A surface that mixes oily side chains with charged ones poses an awkward chemical problem: a binder has to cover the oily parts without stranding the charges away from water. The site here, on a maltose acetyltransferase domain-containing protein from Salinivibrio, is such a surface. It is mostly helical, with phenylalanine, leucine and methionine lying among glutamate, arginine and lysine.

The target sequence, which may be one domain of the protein, is: MTEFEKMQRGLPYCPADQELTLFRYAARRLCQQFNRLDPEDASSLNIVTTKLFAHIGDNVEIDAPFFCHYGMNIGIGSNVSVGPNCTILDGAHVSVGDNVSIGPTLGSIPRAIAYYR

The binder is an antibody Fv, numbered sequentially along each chain, and it starts as: VH: EVQLVESGGGLVQPGGSLRLSCAASGFYFGYFAIHWVRQAPGKGLEWVASIDGNDGSTSYADSVKGRFTISADTSKNTAYLQMNSLRAEDTAVYYCARSPLEDVSPDLGGALDYWGQGTLVTVSS VL: DIQMTQSPSSLSASVGDRVTITCRASQSIDDNGLAWYQQKPGKAPKLLIYSASKLQSGVPSRFSGSRSGTDFTLTISSLQPEDFATYYCQQSDDSNIFTFGQGTKVELK

Every structure and outcome below comes from a computational prediction, and none has been measured in the lab.

At the start, the heavy chain makes the contacts. In CDR-H1, Y28, Y31 and F32 gather around the target's F23, and Y31 hydrogen-bonds to the backbone of target Y70. CDR-H3 lies along target L22, A26 and R29, and heavy-chain R98 and D103 form salt bridges with target E19 and K51, respectively. Each candidate is compared with the baseline, the best design so far.

The first candidate is heavy-chain Y28→F, and its predicted effect is negative. Phenylalanine rests against the target's F4, F23 and M72 just as tyrosine does, so the contacts don't explain the drop. The missing hydroxyl may matter, but it has no evident partner. Tyrosine stays.

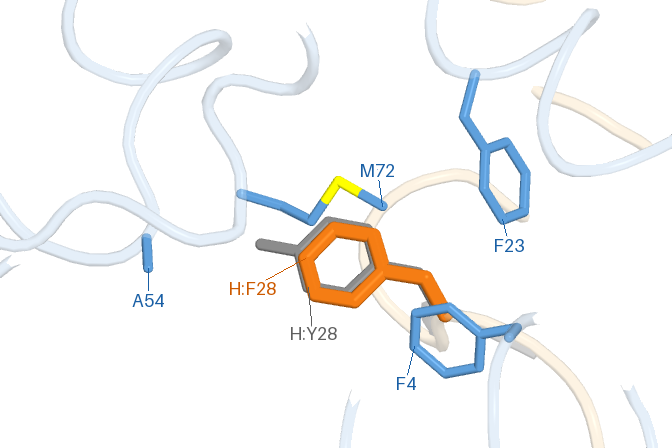
Heavy-chain Y28→F beside target F4, F23, A54 and M72, with the old side chain in gray, the new one in orange and the target's residues in blue. Only one of the repeated predictions is pictured each time, with dashes for its possible hydrogen bonds; the description keeps to bonds found in a majority of the models.

With heavy-chain V104→F, in CDR-H3, the modelled interface deteriorates. Valine nestles against target L22 and A26 while its backbone hydrogen-bonds to R29. Phenylalanine keeps that bond but loses the side-chain packing, which suggests that the ring is too bulky to sit where valine does. The baseline keeps V104.

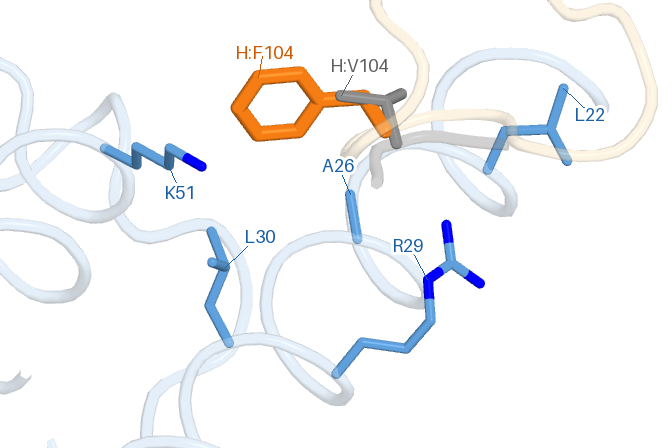
Heavy-chain V104→F with target L22, A26, R29, L30 and K51.

Heavy-chain N54→F, in CDR-H2, is predicted to bind better. Asparagine touches only the target's K51, whereas phenylalanine covers T50 as well. Threonine's methyl group and lysine's hydrocarbon stem both offer nonpolar surface, which plausibly suits a ring more than a small amide. Elsewhere, light-chain S57 gains a hydrogen bond to target Q18, and heavy-chain Y31 loses its bond to the Y70 backbone, so the benefit may not be entirely local. This candidate becomes the baseline.

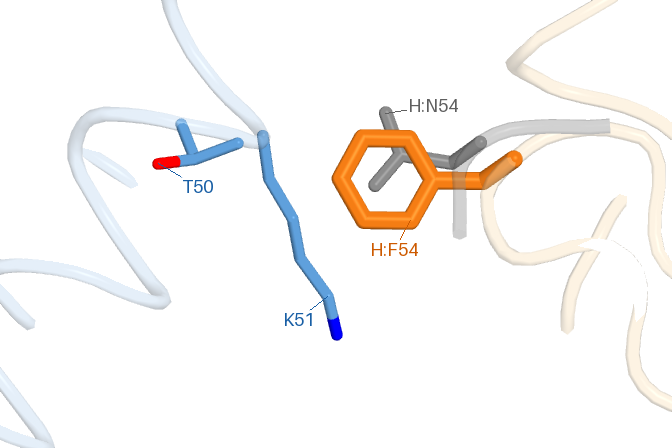
Heavy-chain N54→F next to target T50 and K51.

Heavy-chain Y28→W leaves the prediction about level. Tryptophan keeps tyrosine's contacts with target F4, F23 and M72 and extends to A54. There appears to be room for a larger aromatic group, but the extra reach earns no clear advantage, and Y28 is retained.

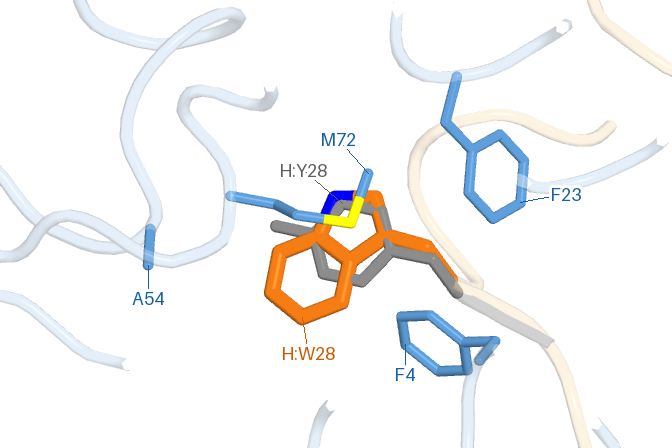
Heavy-chain Y28→W among target F4, F23, A54 and M72.

For heavy-chain Y31→F, the predicted effect is strongly negative. Both rings lie against target F23, A26 and M72, and the contacts offer no explanation. It is tempting to blame the hydrogen bond to target Y70, but the baseline already lacks it. The hydroxyl seems to matter in some way these contacts miss, so tyrosine is kept.

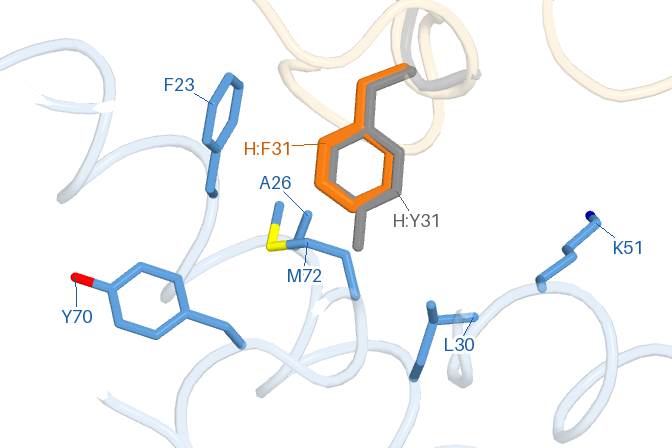
Heavy-chain Y31→F with target F23, A26, L30, K51, Y70 and M72.

Heavy-chain Y28→D is predicted to bind far worse. Tyrosine lies against target F4, F23 and M72, but with aspartate the antibody no longer settles into a reliable position, so there are no new contacts to read. A short, charged side chain would cover little of this hydrophobic patch and be costly to remove from water. The substitution is dropped.

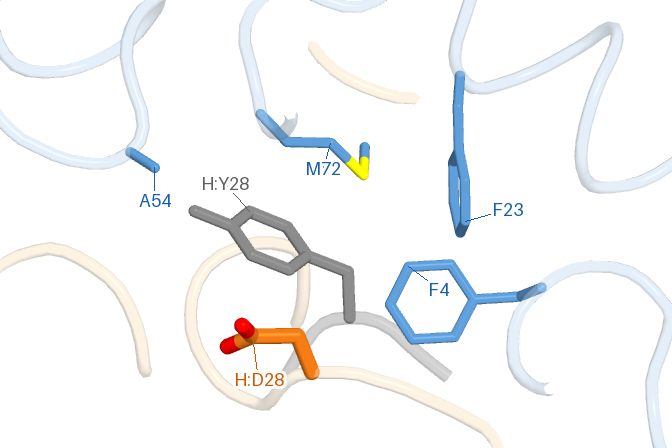
Heavy-chain Y28→D, laid onto the baseline's pose, with target F4, F23, A54 and M72.

With heavy-chain D103→W, in CDR-H3, the modelled interface improves. Aspartate's salt bridge to target K51 gives way to an indole ring resting against both K51 and L30. Water competes for exposed charges, so a surface salt bridge is often worth less than it looks, and burying leucine and the lysine stem probably pays more here. W103 joins F54 in the baseline.

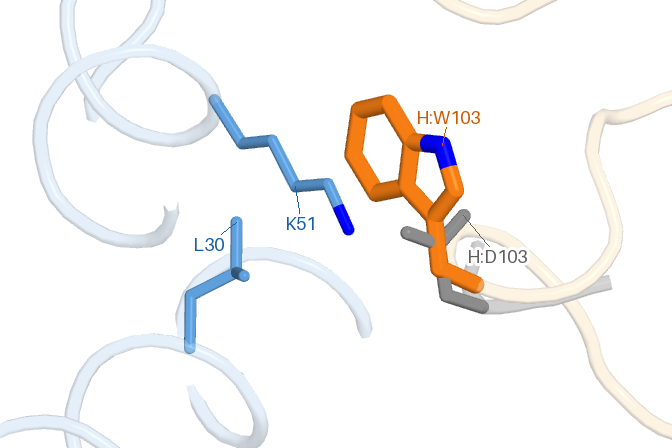
Heavy-chain D103→W beside target L30 and K51.

The predicted effect of heavy-chain G26→L, in CDR-H1, is negative. The backbone hydrogen bond to target T2 survives, and leucine adds contact with T2 and E5. Farther off, target L22 trades heavy-chain S105 for F32 as a partner, and heavy-chain D113 is no longer close to the like charge of target E19. Little of this looks harmful. Glycine may allow a backbone shape that leucine strains, though that is a guess. G26 remains.

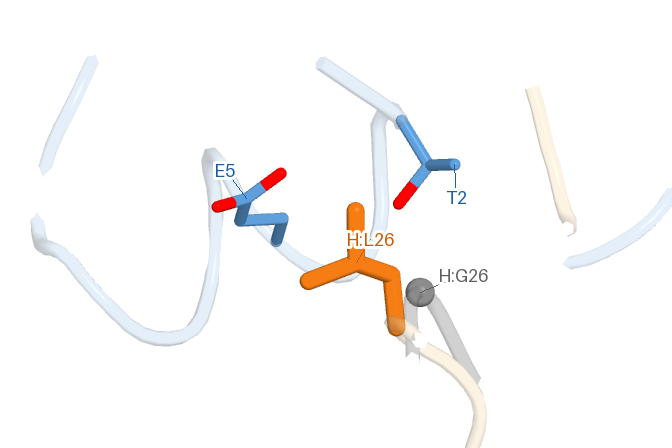
Heavy-chain G26→L next to target T2 and E5.

Heavy-chain Y31→W is predicted to bind about as well as the baseline. Tyrosine by now touches target F23 and M72. Tryptophan holds both, reaches A26 and hydrogen-bonds to the backbone of K51. Like tyrosine, and unlike phenylalanine, it combines a ring with a hydrogen-bond donor, which may be why it is tolerated. With no clear gain, Y31 stays.

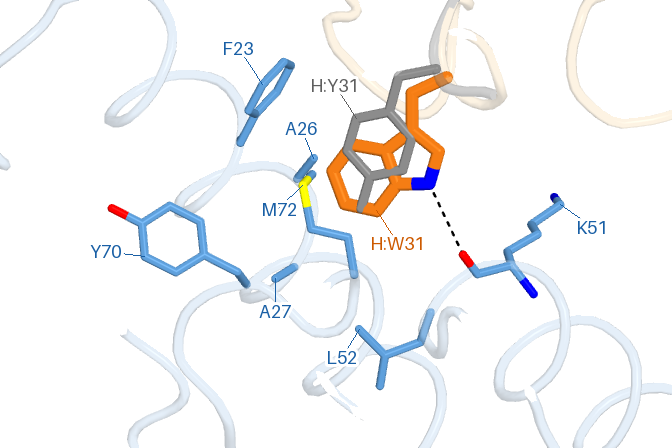
Heavy-chain Y31→W among target F23, A26, A27, K51, L52, Y70 and M72.

Under heavy-chain F54→R, the modelled interface deteriorates. Arginine still lies against target K51, but exchanges phenylalanine's packing against T50 for hydrogen bonds to the backbone of target T50 and F53. Heavy-chain Y31 also regains its bond to target Y70, and V104 its contact with L22. These additions apparently fail to offset losing the ring and placing a positive charge beside a lysine. F54 is kept.

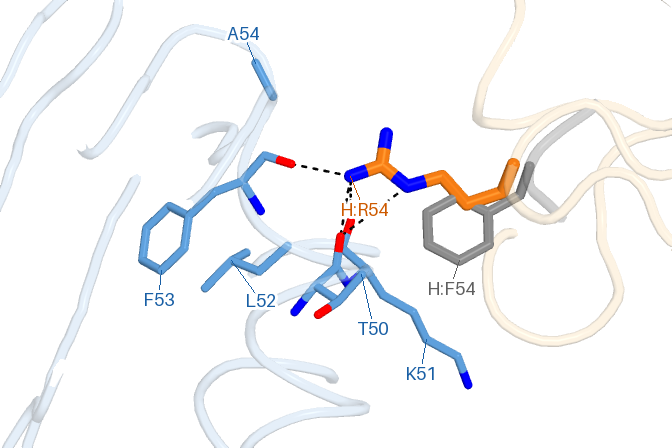
Heavy-chain F54→R with target T50, K51, L52, F53 and A54.

Light-chain S57→H, in CDR-L2, makes little predicted difference. Histidine preserves serine's hydrogen bond to target Q18 and also leans against that residue. Either polar side chain seems able to serve the glutamine, and the baseline keeps serine.

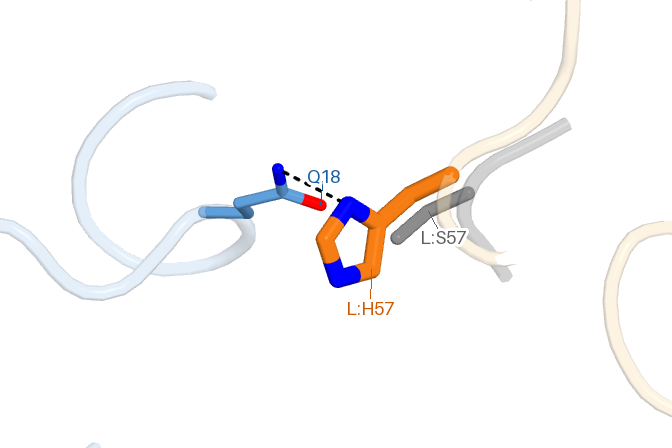
Light-chain S57→H beside target Q18.

With heavy-chain F27→P, in CDR-H1, the modelled interface deteriorates sharply. Phenylalanine only grazes target F4 and E19, and proline grazes F4 alone. More telling, neighbouring G26 loses its backbone hydrogen bond to target T2. Contacts with target L22 also shift, from heavy-chain S105 to F32 and V104. F27 probably supports the loop's shape, which could suffer both from losing the ring and from proline's rigid backbone. Phenylalanine stays.

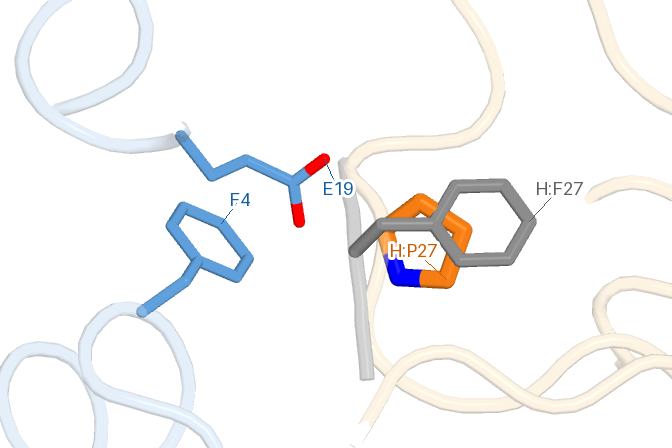
Heavy-chain F27→P with target F4 and E19.

Heavy-chain V104→D has a strongly negative predicted effect. In the current baseline, valine's only steady contact is its backbone hydrogen bond to target R29, yet with aspartate no dependable binding arrangement emerges. A carboxylate near the nonpolar L22 and A26 is a plausible cause. Taken with the phenylalanine result, this suggests that the position suits something compact and hydrophobic, and valine is retained.

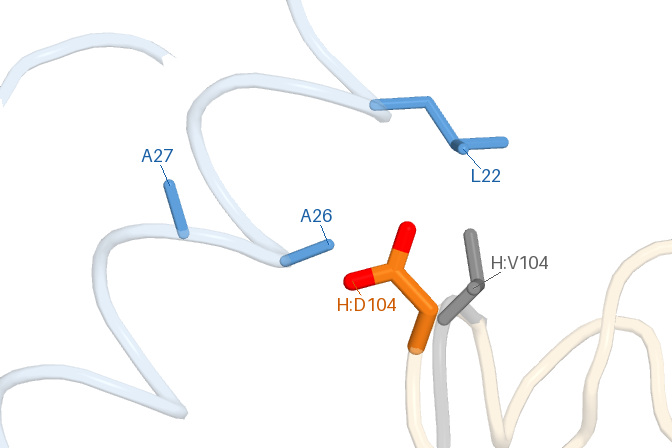
Heavy-chain V104→D, laid onto the baseline's pose, with target L22, A26 and A27.

The predicted effect of heavy-chain E102→P, in CDR-H3, is roughly neutral. Neither residue makes lasting contact with the target, and the loop appears to accommodate proline at this point. The baseline keeps glutamate.

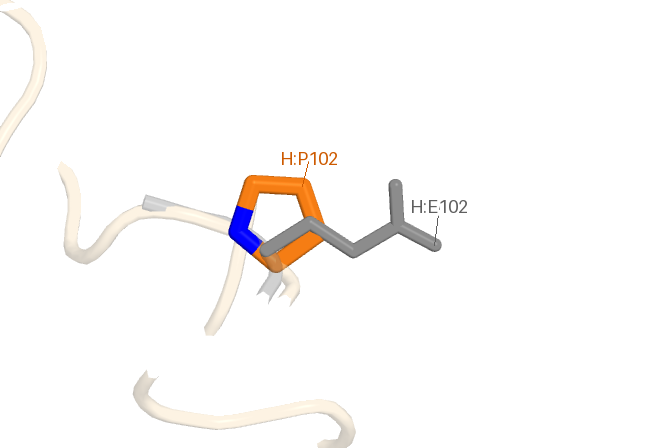
Heavy-chain E102→P, with no target residue close enough to be drawn.

Heavy-chain Y31→Q is predicted to bind much worse. Glutamine still touches target F23 but loses tyrosine's contact with M72, while target L22 swaps heavy-chain S105 for V104. Glutamine can donate hydrogen bonds, so polarity alone seems insufficient. The simplest reading of all the variants here is that the position needs both an aromatic ring and a polar group. Y31 stays.

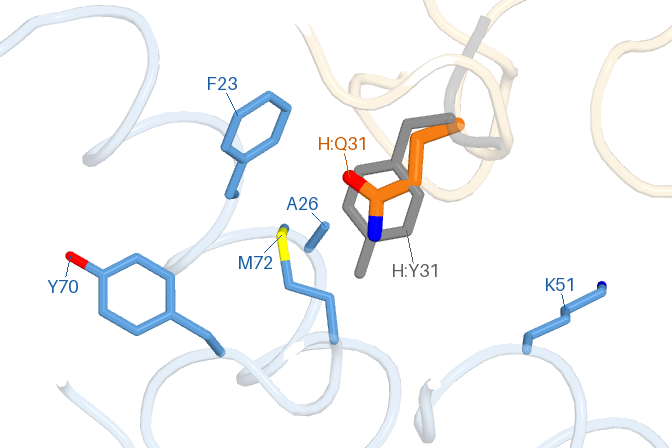
Heavy-chain Y31→Q with target F23, A26, K51, Y70 and M72.

The best design overall carries heavy-chain N54→F + D103→W. It is predicted to bind far better than the starting antibody, and its interface is modelled with confidence.

Its sequence is: VH: EVQLVESGGGLVQPGGSLRLSCAASGFYFGYFAIHWVRQAPGKGLEWVASIDGFDGSTSYADSVKGRFTISADTSKNTAYLQMNSLRAEDTAVYYCARSPLEWVSPDLGGALDYWGQGTLVTVSS VL: DIQMTQSPSSLSASVGDRVTITCRASQSIDDNGLAWYQQKPGKAPKLLIYSASKLQSGVPSRFSGSRSGTDFTLTISSLQPEDFATYYCQQSDDSNIFTFGQGTKVELK

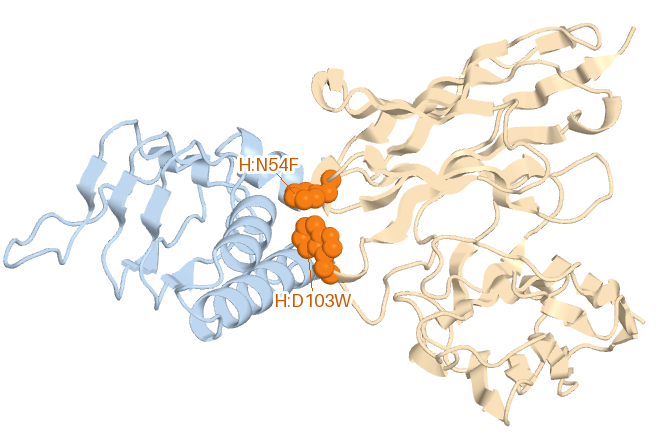
The whole final complex, with the target in pale blue, the binder in pale orange and the side chains that differ from the start as orange spheres.

For this target, the predictions favor aromatic cover in two places. Over the patch formed by target F4, F23 and M72, heavy-chain positions 28 and 31 do best with tyrosine or tryptophan, backed by F32. Around target K51, they favor phenylalanine at heavy-chain 54, reaching T50, and tryptophan at 103, reaching L30, even at the cost of a salt bridge.

They also favor keeping the compact heavy-chain V104, with its backbone bond to target R29, and leaving G26 and F27 to shape CDR-H1. The salt bridge from heavy-chain R98 to target E19 persists, as do the contacts of S105 with L22 and P106 with R29, though none is tested by substitution. Light-chain 57 accepts serine or histidine opposite target Q18.

In the heavy chain, the things to avoid are aspartate at 28 or 104, arginine at 54, added bulk at 26 or 104, proline at 27, glutamine at 31, and removing the hydroxyl from Y28 or especially Y31. Extra contacts alone are a poor guide, since several candidates gain them without any predicted improvement.